# Side-chain swaps in a minibinder against a DUF501 protein

The target is a DUF501 domain-containing protein from Actinomycetes: MTEPITPEEREVVARQLGRPPRALRAVAHRCPCGQPDVVQTSPRLEDGTPFPTLYYLTCPRAGAAASRLESTGRMREWQADLGTDPELAAGYRAAHEAYLAERDALGELPTRTTAGGMPDRVKCLHALAAHALAAGPGVNPVGDRAVAEMGQWWANGPCVRTPEDDGRASTAGSASDRGAERGRSRAGDEERA

The starting design is a 63-residue minibinder: DVEEEIEKLFKEYLKKHPEEDPDILPIIINGEVVVFYGYSFDYDYDGSDEEALELLKKYLKEQ

Co-folded model of the target and the binder:
């Protein structure tokens, strides 16, 4: 069950992303630390432009865990499993249809594109994990694998700094763990600079 | 080969749009939607890879 995002929650999500968010509608899942970690986005921007992504992983620690899985070849492995495990493949196609049904209930779009390569490719574990966390176990079987292997991303501290943490952190003098900065420097592509 | 060219075109797009965060990025071209995944340098589109490439080439020419 999702509820409309509050101004306070929007500020938390902006800090998680390191930028103003677009098309935010609701918090879809909360990390065990209490902060949002998946948001639901509107199927259209304010000007009516289609925005097909429905769920977005906002926690930088969860995102880093997903990136580690992507770097270890899990996407190729799980893509191959879709070709050899018919129950997995059928569940993944059902995940795609479930995603469409949820998005269509908010506003139909002239595309069947969903997320992460569904219904038959594995293209982004961040997107699939976001769907699995939002929908709960048993809906997206590849997303469920990703979430299970991401471990306890919350175990090493909060995903964002609170005003109290900022005060304590400023006396401790370290800002090296800001997620937006880590995300930008990890990219490494000169085209982005 | 087609996928490599699409990746190259997305990198060119991001250079022209430094304000965009490329993590999961819907790009709307003439009413058509391409979703780019910056984490994996991959994309989703309703049509074929060749159709996606033509959309991106046309869009970049108009920029």
């Amino acid at each position: 069950m999702t509820e409309p995002i509050t101004p306070e929650e929007r500020e938390v999500v902006a800090r998680q992303l390191g930028r103003p968010p677009r098309a935010l509608r609701a918090v879809a899942h909360r990390c065990p630390c209490g902060q949002p970690d998946v948001v639901q986005t509107s199927p259209r921007l304010e000007d009516g432009t289609p925005f097909p992504t429905l769920y977005y992983l906002t926690c930088p620690r969860a995102g880093a865990a997903a990136s580690r899985l992507e770097s270890t070849g899990r996407m190729r492995e799980w893509q191959a499993d879709l070709g050899t495990d018919p129950e997995l493949a059928a569940g993944y196609r059902a995940a795609h249809e479930a995603y469409l049904a949820e998005r269509d209930a908010l506003g139909e779009l002239p595309t069947r594109t969903t997320a992460g390569g569904m219904p038959d490719r594995v293209k982004c574990l961040h997107a699939l994990a976001a769907h699995a966390l939002a929908a709960g176990p048993g809906v997206n079987p590849v997303g469920d694998r990703a979430v299970a292997e991401m471990g306890q991303w919350w175990a090493n501290g909060p995903c964002v700094r609170t005003p109290e943490d900022d005060g304590r952190a400023s006396t401790a003098g370290s800002a090296s763990d800001r997620g937006a900065e880590r995300g930008r420097s990890r990219a490494g592509d000169e085209e982005r600079a | 080969d087609v996928e490599e060219e699409i990746e190259k075109l997305f990198k060119e797009y991001l250079k022209k749009h430094p304000e965009e965060d490329p993590d999961i990025l819907p790009i709307i071209i003439n009413g058509e939607v391409v979703v780019f995944y910056g984490y994996s340098f991959d994309y989703d589109y309703d049509g074929s890879d060749e159709e996606a490439l033509e959309l991106l080439k046309k869009y970049l020419k108009e920029q």

The site consists mostly of target loops. The binder's first two strands cover the target's Thr49 to Pro52, while its second and third strands and adjoining loops meet the target's Thr111 to Gly117, Lys123, Cys124 and His126. Every structure and binding effect here is computed, not measured. Each mutant is made from, and compared with, the best design so far, called the reference.

1. F41V shrinks a third-strand phenylalanine that has no lasting contact with the target. The mutant ranks better and becomes the reference. Val41 makes no lasting contact either, but binder Ile24 gains a backbone hydrogen bond to target Arg22 and packing against Thr53, and binder Asp49 forms a salt bridge with target Arg121. The benefit may be indirect, through how the sheet settles.

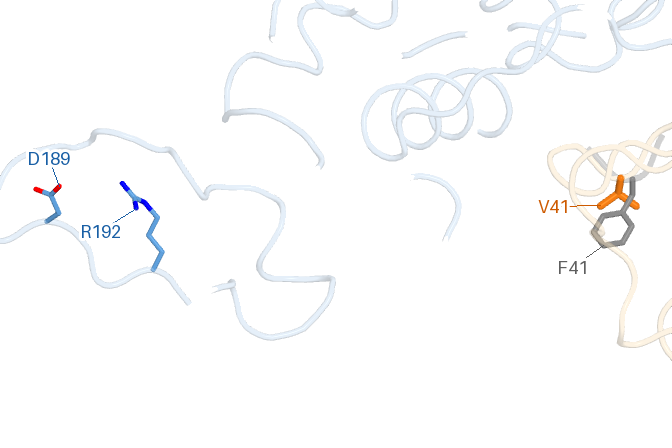
F41V, with the old side chain in gray, the new one in orange, and target Asp189 and Arg192 in blue. In every panel, a dashed line is a polar contact in that particular model; the description keeps to bonds found in a majority of the models.

2. Y37S replaces a second-strand tyrosine that hydrogen-bonds to the backbone of target Gly116 and rests against Gly116, Lys123 and Cys124. Predicted binding is far worse. No reliable bound arrangement emerges, probably because serine's hydroxyl cannot reach as far and there is no ring to fill the space.

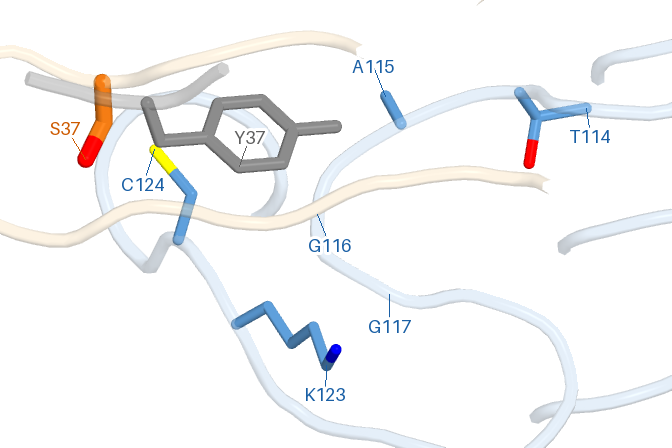
Y37S laid onto the reference's pose, with target Thr114 to Gly117, Lys123 and Cys124.

3. E3Q alters a first-helix glutamate that grazes target Arg121, while Y37D removes the ring lying against target Gly116, Lys123 and Cys124. The pair ranks far worse and cannot be placed with confidence. Losing the tyrosine could explain this, as it was enough in the previous mutant, though the effect of Gln3 is not separated.

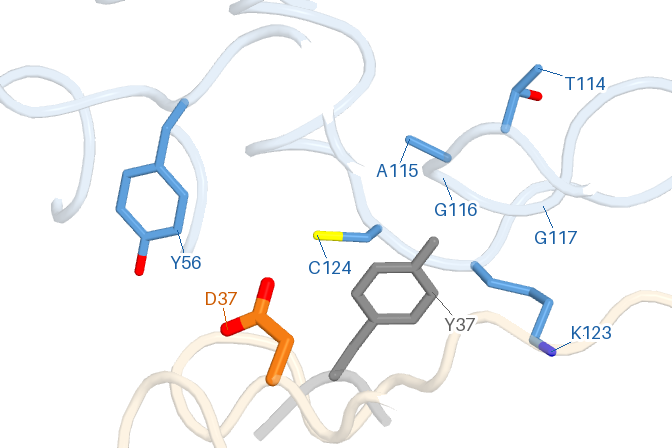
Y37D, with target Tyr56, Thr114 to Gly117, Lys123 and Cys124.

4. K11D reverses a first-helix charge with no steady target partner, and I28E replaces a first-strand isoleucine touching target Thr49 and Pro50. This mutant is predicted to bind better, so both swaps join the reference. Glu28 still touches Pro50. Binder Pro26 adds packing against target Leu45 and Thr49, and binder Tyr39 against target Cys124. The strand may sit more snugly, but neither swap can be credited alone.

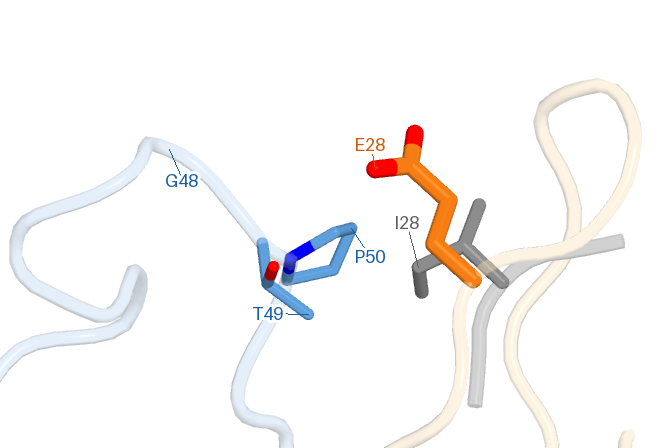
I28E, with target Gly48, Thr49 and Pro50.

5. E28D shortens the glutamate resting on target Pro50 by one carbon. The result ranks far worse, and its position on the target is uncertain. Since both isoleucine and glutamate allow a defined complex, this position may need more hydrocarbon than aspartate offers. Aspartate also tends to suit strands poorly.

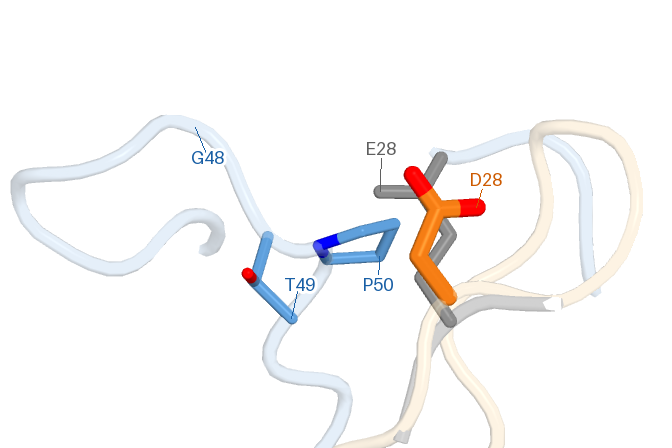
E28D laid onto the reference's pose, with target Gly48, Thr49 and Pro50.

6. L25N changes a first-strand leucine that only brushes target Arg22, and V33I enlarges a second-strand valine nestled against target Pro50, Pro52 and Thr111. Together they rank far worse, with no dependable model of the complex. Isoleucine may crowd a close fit, or asparagine may unsettle the first strand.

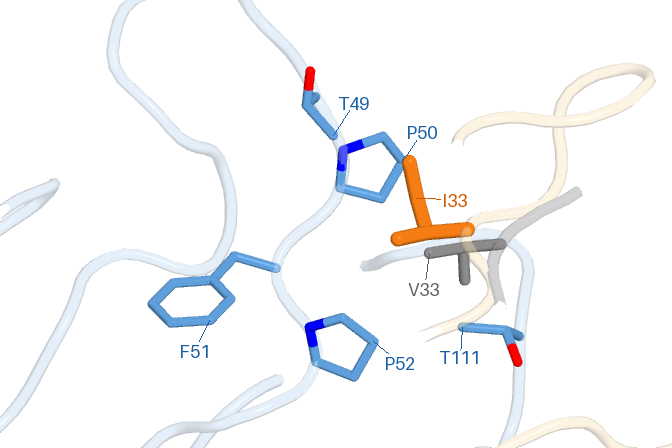
V33I laid onto the reference's pose, with target Thr49 to Pro52 and Thr111.

7. V35L lengthens a second-strand valine touching target Pro52, and Y43D replaces a third-strand tyrosine whose backbone hydrogen-bonds to target Lys123. The mutant is predicted to bind far worse and has no convincing placement. Valine and tyrosine both favor strands, so the swaps may weaken the sheet. Even a backbone bond can depend on a side chain that holds the strand in shape.

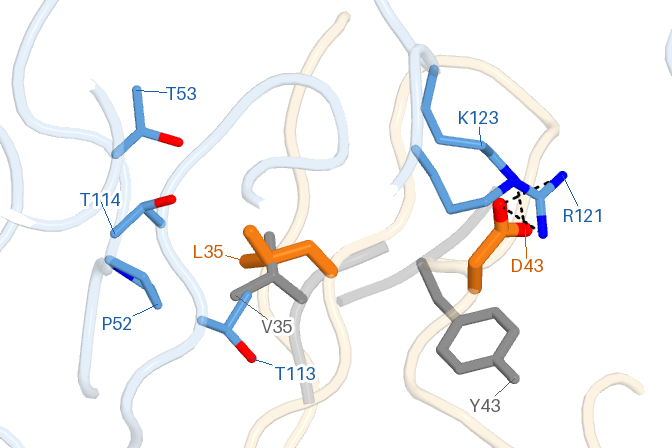
V35L and Y43D, with target Pro52, Thr53, Thr113, Thr114, Arg121 and Lys123.

8. Y39E puts an acid in place of a loop tyrosine lying against target Cys124 and His126. It ranks far worse. Glu39 keeps the His126 contact and hydrogen-bonds to target Ser67, but loses Cys124, and binder Pro26 leaves target Leu45. The new bond apparently cannot repay the loss of broad aromatic packing.

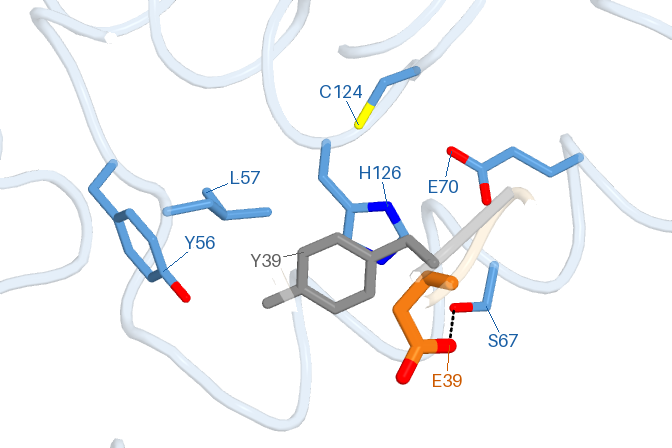
Y39E, with target residues including Ser67, Glu70, Cys124 and His126.

9. E28I restores the original isoleucine where glutamate touches target Pro50, while V35A trims the valine against target Pro52. The ranking is far worse, and no clear binding mode appears. Earlier designs formed a defined complex with Ile28, so suspicion falls on alanine, which offers less packing surface and less support for a strand, although it is not tested alone.

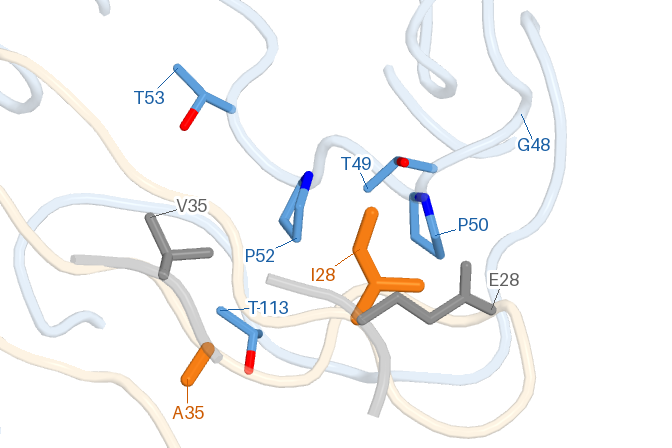
E28I and V35A laid onto the reference's pose, with target residues including Thr49, Pro50, Pro52 and Thr113.

10. Y39F removes the hydroxyl from the ring beside target Cys124 and His126. S40W enlarges the next loop residue, which touches target Met75 and hydrogen-bonds to the backbone of Lys123. Binding is predicted to be far worse, and the complex is left uncertain. Tryptophan may be too bulky here, though the missing tyrosine hydroxyl could also matter.

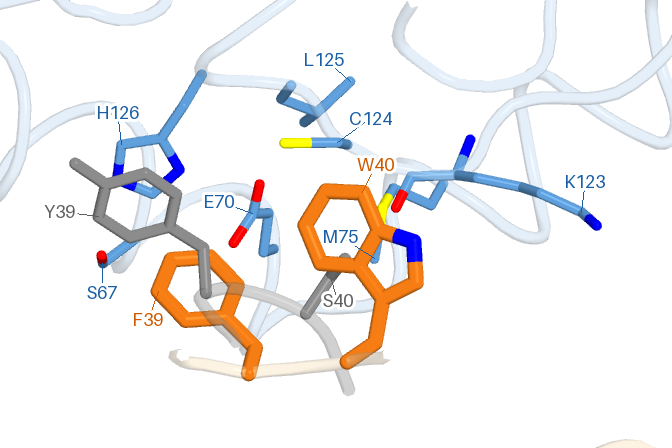
Y39F and S40W laid onto the reference's pose, with target Ser67, Glu70, Met75 and Lys123 to His126.

11. Y59L replaces a second-helix tyrosine that makes no persistent target contact. The mutant ranks better and takes over as the reference. Leu59 also stays out of the interface, while binder Asp44 regains the salt bridge with target Lys123 seen in the starting design. Leucine favors helices and might help the fold, but no contact of its own explains the gain.

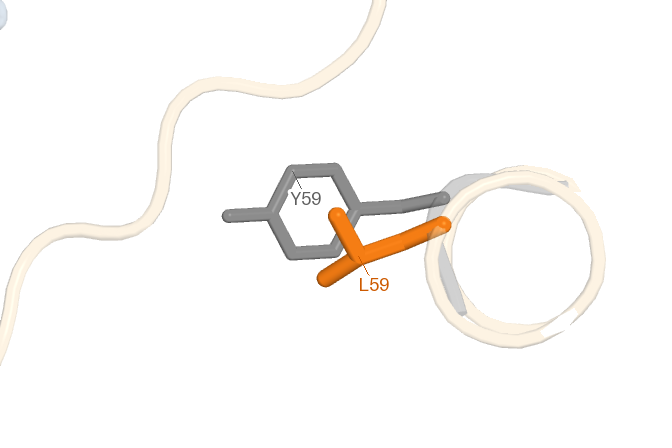
Y59L, with no target residue close enough to be drawn.

12. S40R brings a long, positive side chain to the position where serine touches target Met75 and bonds to the Lys123 backbone. This ranks far worse. Arg40 lies against target Glu70 and Met75 but lacks that bond. Binder Tyr37 loses its packing against target Gly116 and Lys123, and binder Asp44 its salt bridge, although binder Asp23 gains a hydrogen bond to target Tyr56. A large residue here seems to dislodge its neighbors, which would also fit the tryptophan mutant.

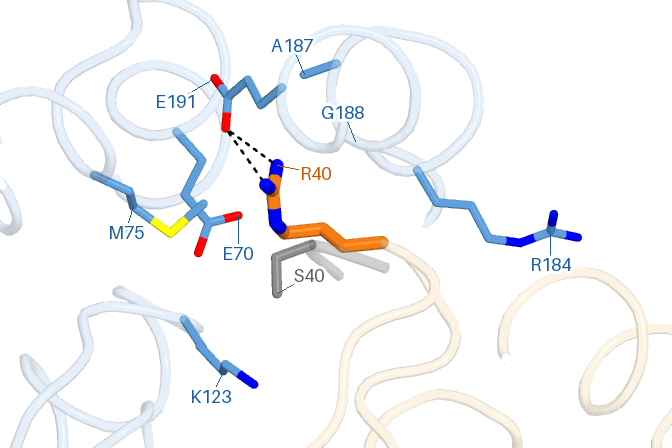
S40R, with target residues including Glu70, Met75 and Lys123.

13. D44E extends a third-strand aspartate that touches target Thr113, hydrogen-bonds to the backbones of Gly116 and Gly117, and pairs with Lys123. The mutant is predicted to bind worse. Glu44 keeps the backbone bonds and packs against Thr113 and Gly117, but the salt bridge is gone. Aspartate's length probably lets one carboxylate serve both the glycines and the lysine.

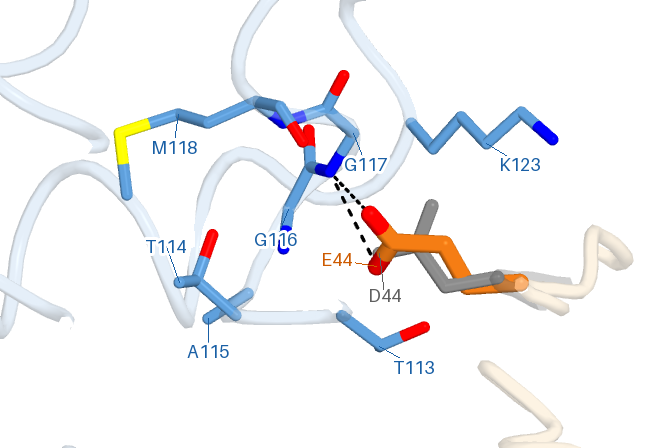
D44E, with target Thr113 to Met118 and Lys123.

14. D23E lengthens a loop aspartate in marginal contact with target Tyr56. It ranks worse, even though Glu23 forms a salt bridge with target Arg19 and a hydrogen bond to Tyr56. The contacts do not explain this result.

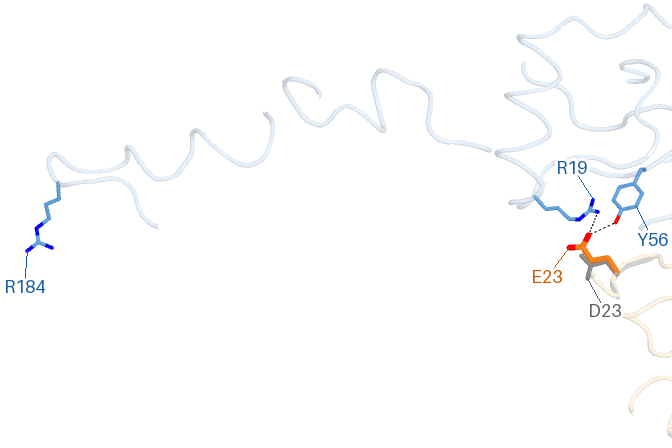
D23E, with target Arg19, Tyr56 and Arg184.

15. Y37G strips away the side chain that bonds to target Gly116 and lies against Lys123 and Cys124. The mutant ranks far worse, with no trustworthy bound model. As with serine and aspartate, the likely cause is the loss of a ring that packs while carrying a hydroxyl to the target's backbone.

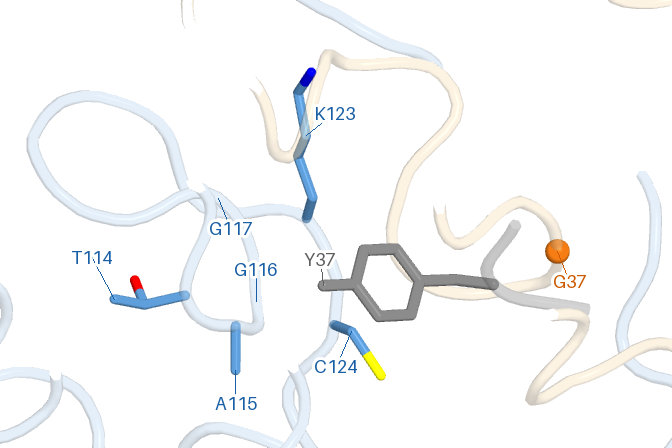
Y37G laid onto the reference's pose, with target Thr114 to Gly117, Lys123 and Cys124.

16. I6Y replaces a first-helix isoleucine with no regular target contact, and D23Y replaces the aspartate skimming target Tyr56. Predicted binding is far worse. Neither tyrosine engages the target more than its predecessor. Binder Asp46 gains a hydrogen bond to target Thr113, and binder Pro26 loses target Thr49. These small shifts hardly explain the drop, which might reflect strain within the binder.

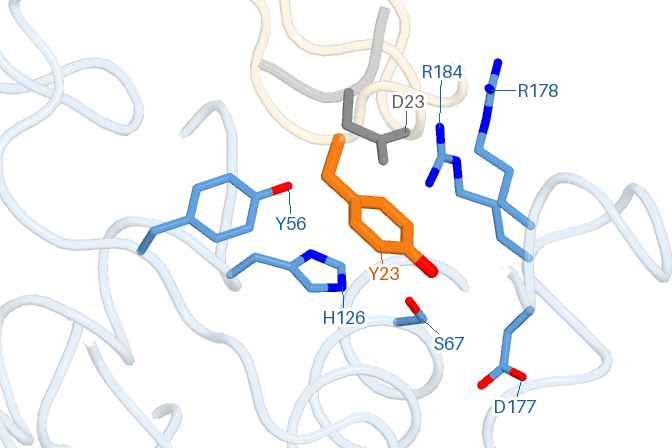
D23Y, with target residues including Tyr56, Ser67 and His126.

The best design is mutant 11, which carries K11D, I28E, F41V and Y59L. It ranks far better than the start, and its interface is predicted with confidence. Its sequence is: DVEEEIEKLFDEYLKKHPEEDPDILPIEINGEVVVFYGYSVDYDYDGSDEEALELLKKLLKEQ

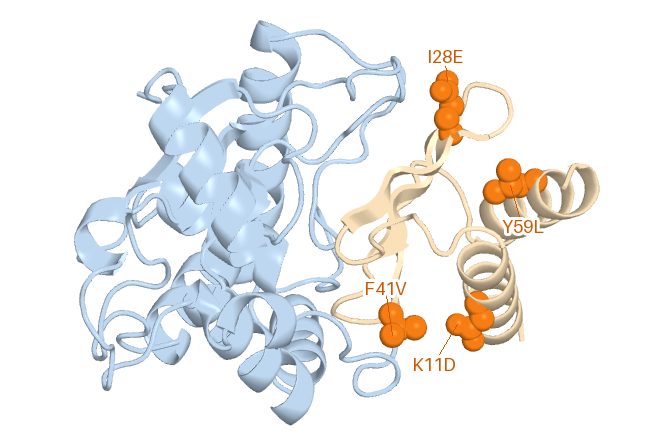
The final complex, with the target in pale blue, the binder in pale orange, and side chains that differ from the start as orange spheres.

The predictions favor a binder that fits closely around target Gly116, Gly117 and Lys123. On the binder, that means Tyr37 for its ring and hydroxyl, a small hydrogen-bonding serine at 40, and the short acid Asp44. Binder Asp42 and the backbone of Tyr43 also hold target Lys123, while binder Tyr39 sets its ring against target His126.

Along the target's proline-rich loop, the favored binder has Pro26, valines at 33 and 35, and glutamate rather than aspartate at 28, although the valines are changed only in paired swaps. At the edges, binder Asp21 pairs with target Arg19, binder Ile24 meets target Arg22, Thr53 and Tyr56, and binder Asp46 meets target Thr111 to Thr113.

Positions outside the interface deserve attention too, since valine at 41 and leucine at 59 each improve predicted binding. The predictions disfavor removing the rings at 37 and 39, adding bulk at 40, and changing the length of the acids at 23, 28 and 44, even where a swap adds a polar contact.